# Tuning a nanobody against a Bacteroides UPF0033 domain-containing protein

The starting design was a 118-residue nanobody (VHH) that could not be placed with any certainty on its target, a UPF0033 domain-containing protein from Bacteroides. However plausible they look, the structures and binding effects here were all computed, not measured.

Target sequence: MKTINTCEEIRYNPLVPAVAAIATAKPGESIKIIMNDSSAFSDIKAYLSEQKIGFREIYDGEKMSLEFTKHEAI

Starting nanobody: QVQLVETGGGLVQPGGSLKLSCAASGSLSSLLMVGWYRQAPGKQRELVATMFDDDTTISEDSVKGRFTISRDNAKNTVYLQMNSLKPEDTAVYYCNALIFPPRFYSYWGQGTQVTVSS

Modelled complex:
């Protein structure tokens, strides 16, 4: 499982590393995105839903995570 | 509402070049990313190249060094310069824009056919 931690991102927009991870993920690859920005977290959930990708929400203290698997190739 | 119109597709020989354009109409004031996807017959749509609002770019490994994404904000247009084209690049190329706020909206163009063949 590949883990992307946006909590250490210096940039102003944590959506960039999150969307990049989703867009570049290979078919069958499992991804975990760790965020501490609830607005960005909500936006990433909307993005995954638009891509028709199922995901799990994981809450661990102040950290919020999404786990999903990119669609497999036929 | 945003409309995306792709142009620049066509038939080209291997090793050739094409420049795709994606003209946007409507408001792009909240653009998060804009880029290009492609879909070959019998395959899933795949990322080709995308550009984020901070000008960060990503591209698929198979096109790195050959394809370059750029944009002209004054013209509301995104470009894909495709060089050293191969038969494997044959696909319908789609422009995609991701816009927020207030909520996520994803917009797609109708696509433009690129065929690389002798």
């Amino acid at each position: 499982m590949k883990t992307i931690n946006t909590c250490e991102e210096i940039r102003y927009n944590p959506l960039v590393p999150a969307v990049a991870a989703i867009a570049t993920a290979k078919p069958g690859e499992s991804i975990k995105i760790i965020m501490n920005d609830s607005s960005a977290f909500s936006d990433i959930k909307a993005y995954l839903s638009e891509q028709k990708i199922g995901f799990r929400e994981i809450y661990d203290g102040e950290k919020m995570s999404l786990e999903f698997t990119k669609h497999e190739a036929i | 509402q945003v409309q995306l119109v792709e142009t620049g597709g066509g038939l080209v020989q291997p090793g050739g070049s094409l420049k795709l354009s994606c003209a946007a109409s409507g408001s792009l004031s909240s653009l998060l990313m804009v880029g290009w996807y492609r879909q070959a017959p019998g395959k899933q749509r795949e990322l080709v190249a995308t550009m984020f609002d901070d000008d960060t770019t990503i591209s698929e490994d198979s096109v790195k060094g050959r394809f370059t994404i750029s944009r002209d904000n004054a013209k509301n247009t995104v470009y894909l310069q495709m060089n050293s084209l191969k038969p494997e690049d044959t696909a319908v190329y789609y422009c995609n824009a991701l816009i927020f706020p207030p909520r996520f909206y994803s917009y797609w163009g109708q696509g433009t056919q690129v065929t690389v063949s002798s």

Numbering runs sequentially along each chain rather than by an antibody scheme. Every mutation was in the nanobody and was made on the current lead, meaning the best design up to that step.

## 1. p.Phe100Tyr/p.Phe104Val

Following p.Phe100Tyr/p.Phe104Val in CDR3, the target was predicted to be bound better than by the starting design. A defined pose emerged, with binder Tyr100 packed against target Leu15 and Asp43 and hydrogen-bonded to Asp43. Binder Val104 rested on target Tyr47.

Tyrosine plausibly suited this mixed surface, offering a ring to the leucine and a hydroxyl to the carboxylate. Neither mutation could be credited alone, and both were carried forward.

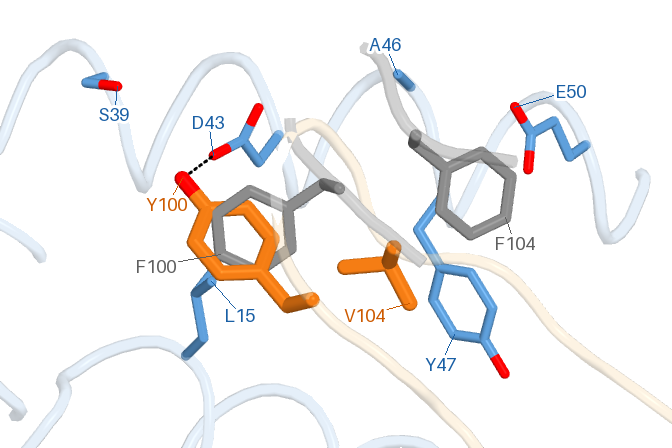
The p.Phe100Tyr/p.Phe104Val sites, with old side chains in gray, new ones in orange, and target residues including Leu15, Asp43 and Tyr47 in blue. The close-ups each come from a single predicted structure, whose polar contacts are dashed; some don't hold up in repeat predictions, and the text doesn't count them.

## 2. p.Met33Gln/p.Asp53Phe

In silico, the p.Met33Gln/p.Asp53Phe variant's affinity declined sharply relative to the current lead. Met33 in CDR1 had lain against target Val19 and Ala23, while Asp53 in CDR2 had only grazed target Val16. The variant had no reliable pose. A polar amide may have been a poor match for that nonpolar patch, though the bulky phenylalanine could also have interfered.

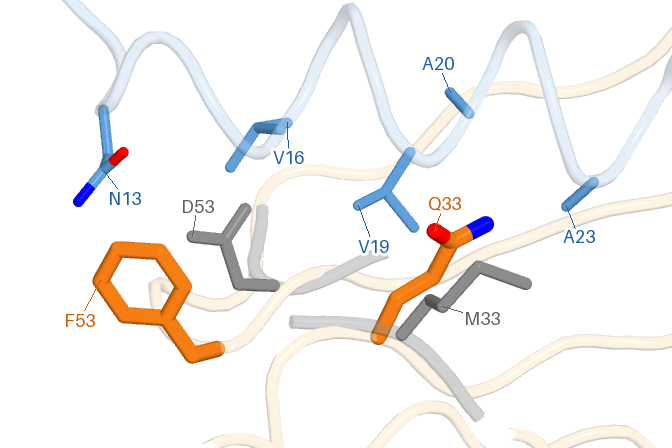
The p.Met33Gln/p.Asp53Phe sites with target Val16, Val19 and Ala23.

## 3. p.Met33Arg/p.Ser106Asp

The modelled interaction made by the p.Met33Arg/p.Ser106Asp variant lost strength against the current lead. Its placement was also uncertain. Ser106 in CDR3 had made no consistent contact, so I would first suspect the charged arginine, put where methionine had covered target Val19 and Ala23. The aspartate could not be ruled out.

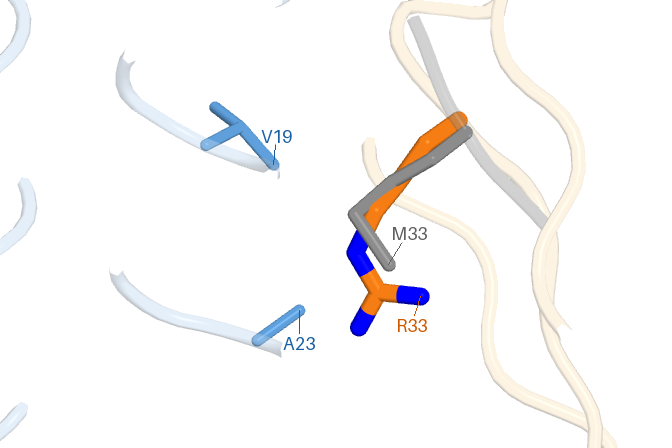
The p.Met33Arg mutation beside target Val19 and Ala23.

## 4. p.Phe52Leu/p.Asp54Asn

With p.Phe52Leu/p.Asp54Asn in place in CDR2, the target was predicted to be engaged far better than by the current lead. Leu52 kept phenylalanine's contacts with target Val16 and Ala20, and Asn54 reached target Tyr12, whereas aspartate had lacked a steady partner. Binder Leu32 and Asp53 also settled onto target Val16, and binder Met33 onto target Ala20.

The smaller leucine, the lost charge, or both may have let the loops sit closer to the target helix. This variant became the current lead.

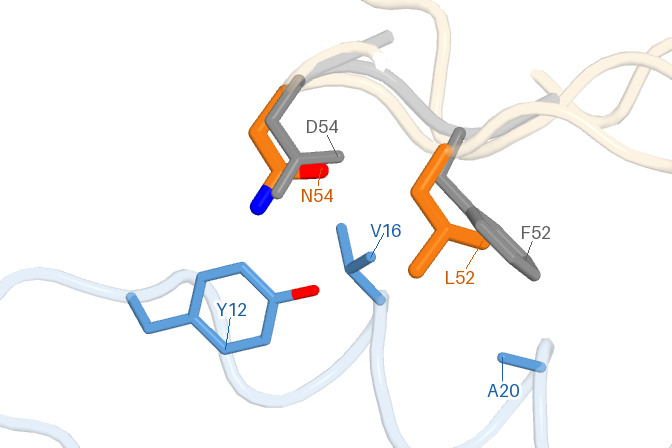
The p.Phe52Leu/p.Asp54Asn sites with target Tyr12, Val16 and Ala20.

## 5. p.Ile99Arg/p.Tyr100Phe

Following p.Ile99Arg/p.Tyr100Phe in CDR3, the target was expected to be bound far worse than by the current lead. Neither residue at binder position 99 made steady contact. Phe100 packed against target Leu15, Val16 and Val19, leaving Asp43 and its hydrogen bond behind. Binder Leu32 also lost target Leu15 and Val19, and binder Met33 lost target Ala23. The untethered ring may have intruded on CDR1's share of the surface.

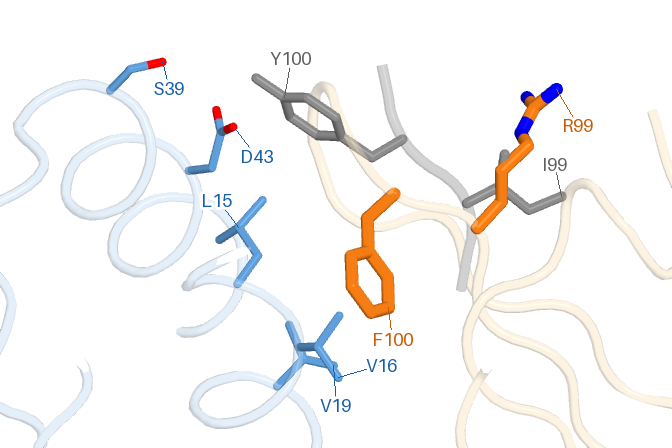
The p.Ile99Arg/p.Tyr100Phe sites with target Leu15, Val16, Val19 and Asp43.

## 6. p.Leu32Val/p.Tyr100Phe

The p.Leu32Val/p.Tyr100Phe variant's computed affinity fell far below the current lead's. Leu32 in CDR1 had spanned target Leu15, Val16 and Val19, but the shorter valine missed Leu15. Phe100 kept target Leu15 without Asp43.

Binder Val104 picked up target Val19, yet binder Met33 and Leu98 both lost it, and Leu98 also left target Tyr47. Together, these small truncations seemed to loosen the hydrophobic center.

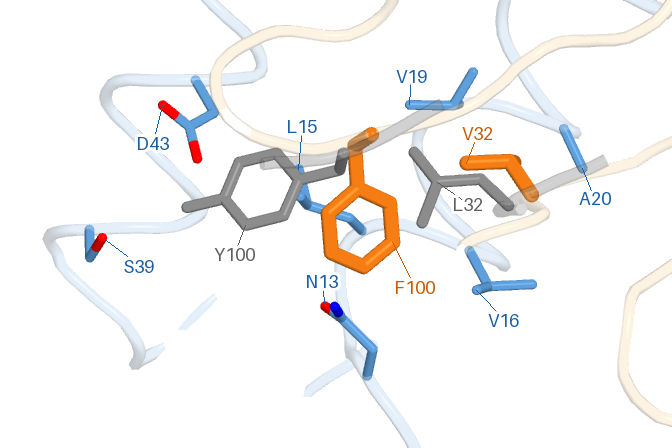
The p.Leu32Val/p.Tyr100Phe sites with target Leu15, Val16, Val19 and Asp43.

## 7. p.Leu52Val/p.Asn54Phe

The predicted interaction made by the p.Leu52Val/p.Asn54Phe variant was weaker than the current lead's. Val52 only brushed target Val16 and Ala20, where leucine had packed, and Phe54 did not keep asparagine's contact with target Tyr12. Binder Leu32 and Asp53 slipped off target Val16 too. Valine was probably too short, and the added hydrophobic bulk at position 54 found no partner.

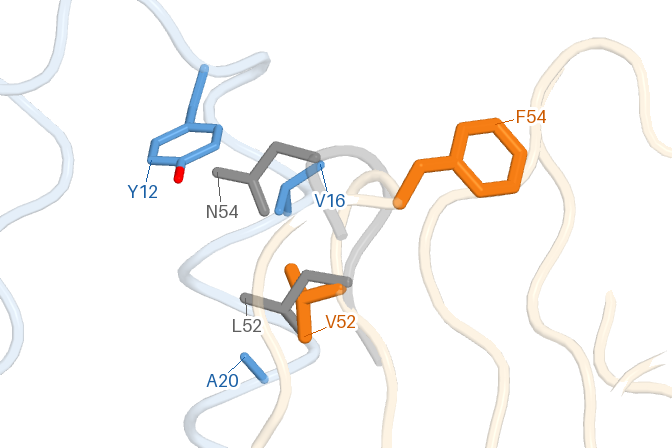
The p.Leu52Val/p.Asn54Phe sites with target Tyr12, Val16 and Ala20.

## 8. p.Leu52Tyr/p.Tyr100Asn

With p.Leu52Tyr/p.Tyr100Asn in place, modelled engagement was far worse than with the current lead. No dependable pose remained, so any explanation rested on the old contacts. Tyrosine may have been too large for leucine's spot on target Val16 and Ala20, while asparagine lacked the ring and reach that had spanned target Leu15 and Asp43.

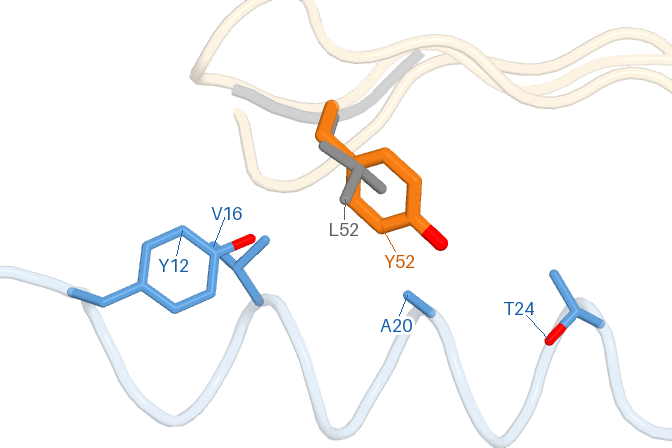
The p.Leu52Tyr mutation, overlaid on the earlier design's pose, with target Tyr12, Val16 and Ala20.

## 9. p.Leu52Tyr/p.Tyr100Asp

Following p.Leu52Tyr/p.Tyr100Asp, predicted binding was much poorer than the current lead's. Again the nanobody found no settled position. Besides the extra bulk at position 52, this variant put a negative charge where Tyr100 had hydrogen-bonded to target Asp43, so repulsion between carboxylates was a reasonable suspect.

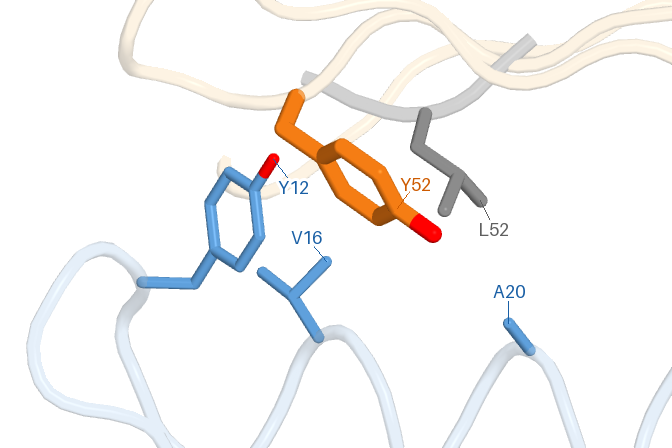
The p.Leu52Tyr mutation with target Tyr12, Val16 and Ala20.

## 10. p.Asp53Ser/p.Tyr100Phe

In silico, the p.Asp53Ser/p.Tyr100Phe variant's affinity declined relative to the current lead. Ser53 merely skimmed target Val16, against which aspartate had packed. Phe100 retained both target Leu15 and Asp43 but could not form the hydrogen bond. Because the ring's contacts survived, this was the clearest hint that tyrosine's hydroxyl mattered, although the smaller serine may have shared the blame.

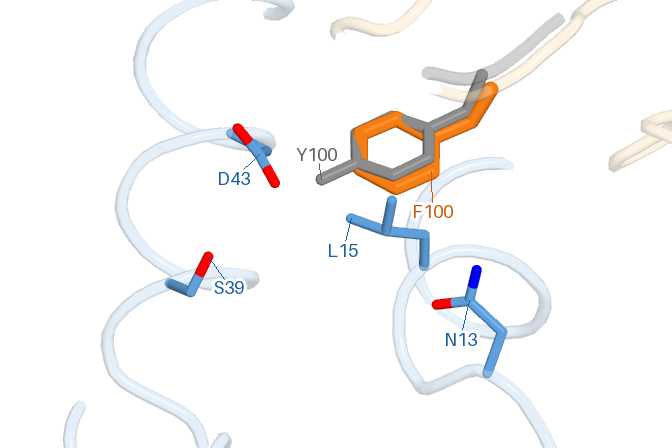
The p.Tyr100Phe mutation with target Leu15, Ser39 and Asp43.

## 11. p.Leu98Gly/p.Tyr100Lys

The computed interaction made by the p.Leu98Gly/p.Tyr100Lys variant lost a great deal of strength against the current lead. Leu98 in CDR3 had bridged target Val19 and Tyr47, and glycine left no side chain to do so. Lysine might in principle have paired with target Asp43, but there was no trustworthy pose to support that idea.

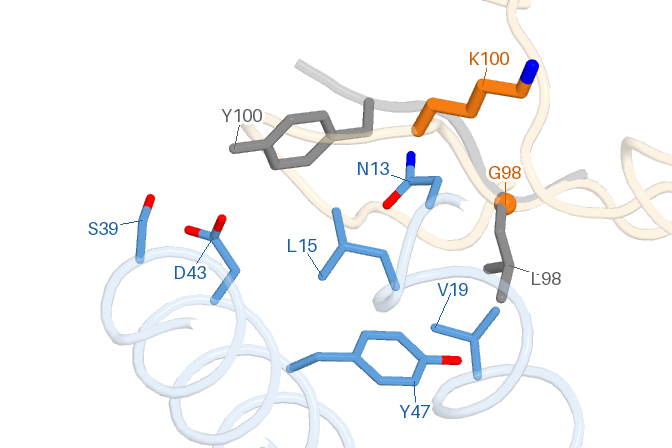
The p.Leu98Gly/p.Tyr100Lys variant, overlaid on the earlier design's pose, with target Leu15, Val19, Asp43 and Tyr47.

## 12. p.Leu32Tyr/p.Tyr100Phe

With p.Leu32Tyr/p.Tyr100Phe in place, the target was predicted to be engaged far less well than by the current lead. The pose became uncertain. A rigid ring may not have fitted where Leu32 had nestled among target Leu15, Val16 and Val19, and position 100 had again lost the hydroxyl suited to target Asp43.

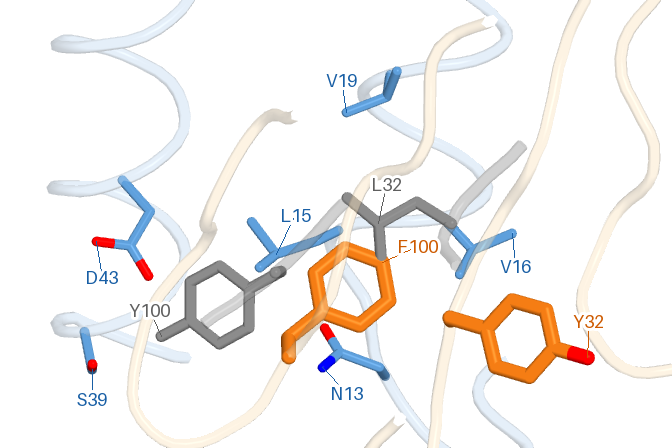
The p.Leu32Tyr/p.Tyr100Phe sites with target Leu15, Val16, Val19 and Asp43.

## 13. p.Val104Phe/p.Ser106Asp

Following p.Val104Phe/p.Ser106Asp, the target was expected to be bound much more weakly than by the current lead. Val104 had packed only against target Tyr47, whereas phenylalanine also reached Leu15, Val19 and Asp43. Asp106 grazed target Tyr47, as serine had, plus Gln51.

Meanwhile, binder Leu32 lost target Leu15, and binder Asp53 lost target Val16. The ring may have won its extra contacts at the other loops' expense, though the new charge could also have hurt.

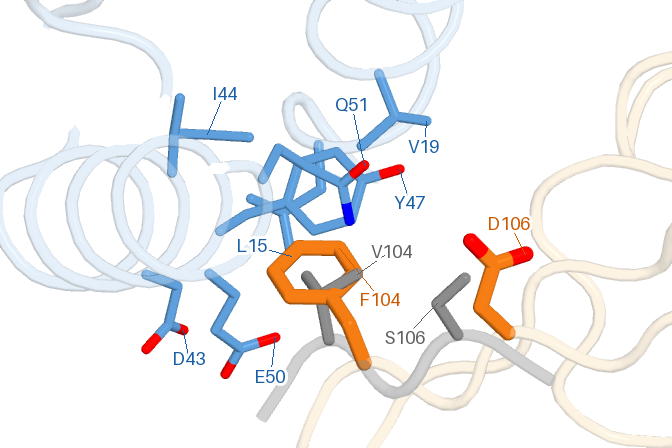
The p.Val104Phe/p.Ser106Asp sites with target Leu15, Val19, Asp43, Tyr47 and Gln51.

## 14. p.Leu32Phe/p.Arg103Lys

The p.Leu32Phe/p.Arg103Lys variant's modelled affinity dropped steeply relative to the current lead. No clear binding arrangement emerged. Arg103 in CDR3 had formed a salt bridge with target Glu50, and lysine preserved the charge, if not the geometry. As in step 12, an aromatic at position 32 may have crowded target Leu15, Val16 and Val19.

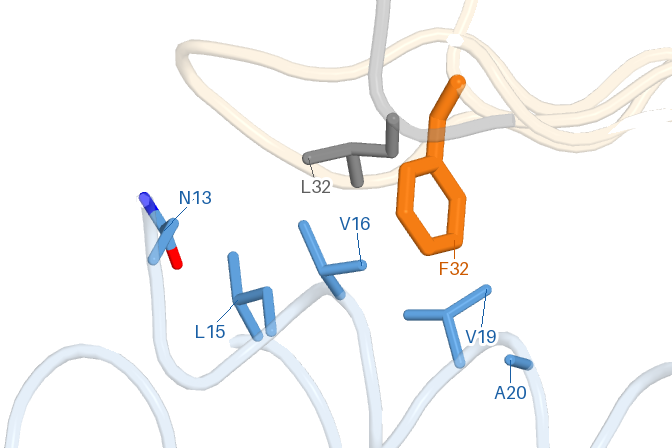
The p.Leu32Phe mutation with target Leu15, Val16 and Val19.

## 15. p.Leu52Trp/p.Val104Pro

The predicted interaction made by the p.Leu52Trp/p.Val104Pro variant was far weaker than the current lead's. It could not be reliably positioned. Tryptophan was probably oversized for the spot on target Val16 and Ala20, in keeping with the other aromatics tried there. Proline constrains the backbone and may have reshaped CDR3 where valine had met target Tyr47.

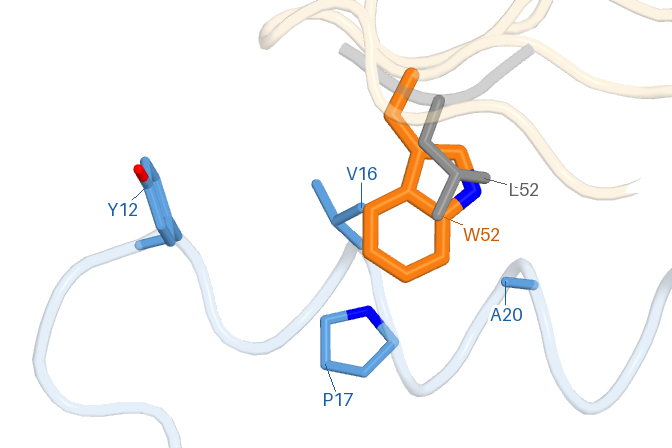
The p.Leu52Trp mutation with target Tyr12, Val16, Pro17 and Ala20.

## 16. p.Ile58Gln/p.Pro101Ser

With p.Ile58Gln/p.Pro101Ser in place, the target was predicted to be engaged better than by the current lead. Ile58 in CDR2 had leaned on target Thr24, but glutamine made no lasting contact. Neither proline nor serine did at CDR3 position 101, and binder Leu52 lost target Ala20. The contacts did not explain the gain. Both mutations were carried forward.

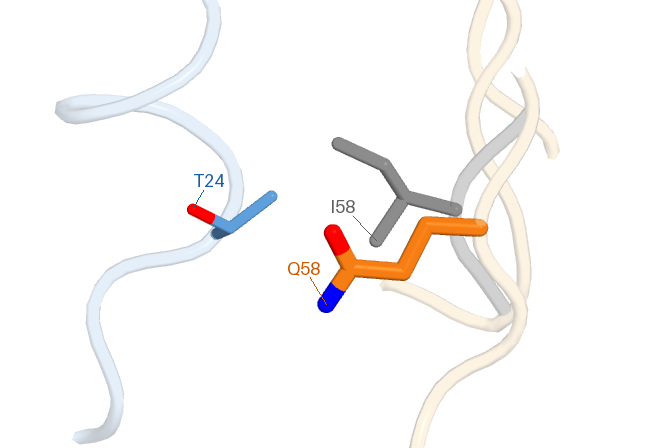
The p.Ile58Gln mutation with target Thr24.

## 17. p.Asp53Thr/p.Pro102Leu

Following p.Asp53Thr/p.Pro102Leu, computed binding was far worse than the current lead's. Thr53 still packed against target Val16, and Leu102 in CDR3 brushed target Asp43 just as proline had. Binder Leu52 and Asn54 regained target Ala20 and Tyr12 respectively, while binder Met33 lost target Val19. These modest shifts did not readily account for so large a drop.

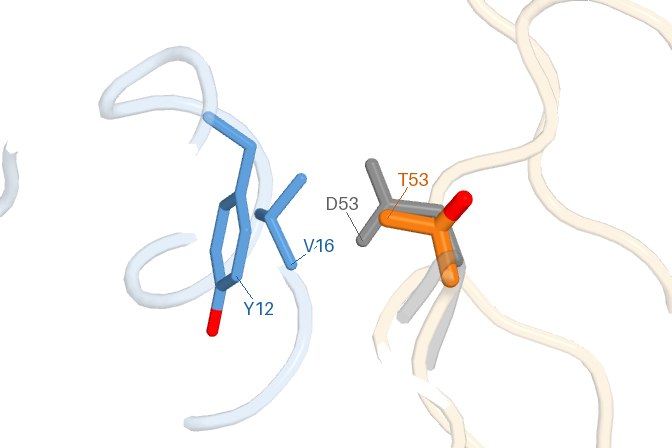
The p.Asp53Thr mutation with target Tyr12 and Val16.

## The resulting design

The best design overall came from step 16 and carried p.Phe52Leu/p.Asp54Asn/p.Ile58Gln/p.Phe100Tyr/p.Pro101Ser/p.Phe104Val. It was predicted to bind far better than the start, with a confidently modelled interface.

Final nanobody: QVQLVETGGGLVQPGGSLKLSCAASGSLSSLLMVGWYRQAPGKQRELVATMLDNDTTQSEDSVKGRFTISRDNAKNTVYLQMNSLKPEDTAVYYCNALIYSPRVYSYWGQGTQVTVSS

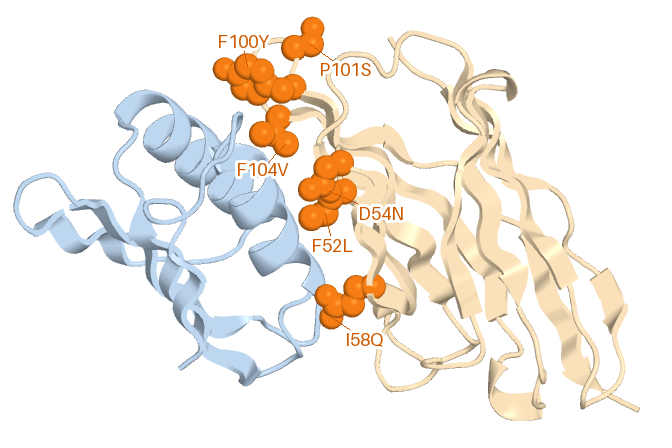
The whole final complex, with the target in pale blue, the nanobody in pale orange, and side chains that differ from the start as orange spheres.

## What this target wants from a binder

The predictions favored medium-sized nonpolar side chains over the target's helical patch of Leu15, Val16, Val19, Ala20 and Ala23. Binder Leu32, Met33, Leu52 and Leu98 supplied them, with Asp53 also resting on target Val16. Alongside, they favored tyrosine at binder position 100, to cover target Leu15 and hydrogen-bond to Asp43, and a compact valine at 104, which joined Leu98 on target Tyr47.

The nanobody framework contributed too, although no step tested it. Its Glu60 and Asp61 formed salt bridges with target Lys26, its Leu47 met target Thr24, and its Gln44 hydrogen-bonded to the backbone of target Glu72 and Ala73.

Mutations always came in pairs, so each preference remained an inference. With that caveat, the predictions argued against aromatics or the shorter valine at binder positions 32 and 52, polar or charged residues at 33, glycine at 98, phenylalanine or proline at 104, and every tested replacement for Tyr100. They favored side chains sized so that all three loops could sit on the target together.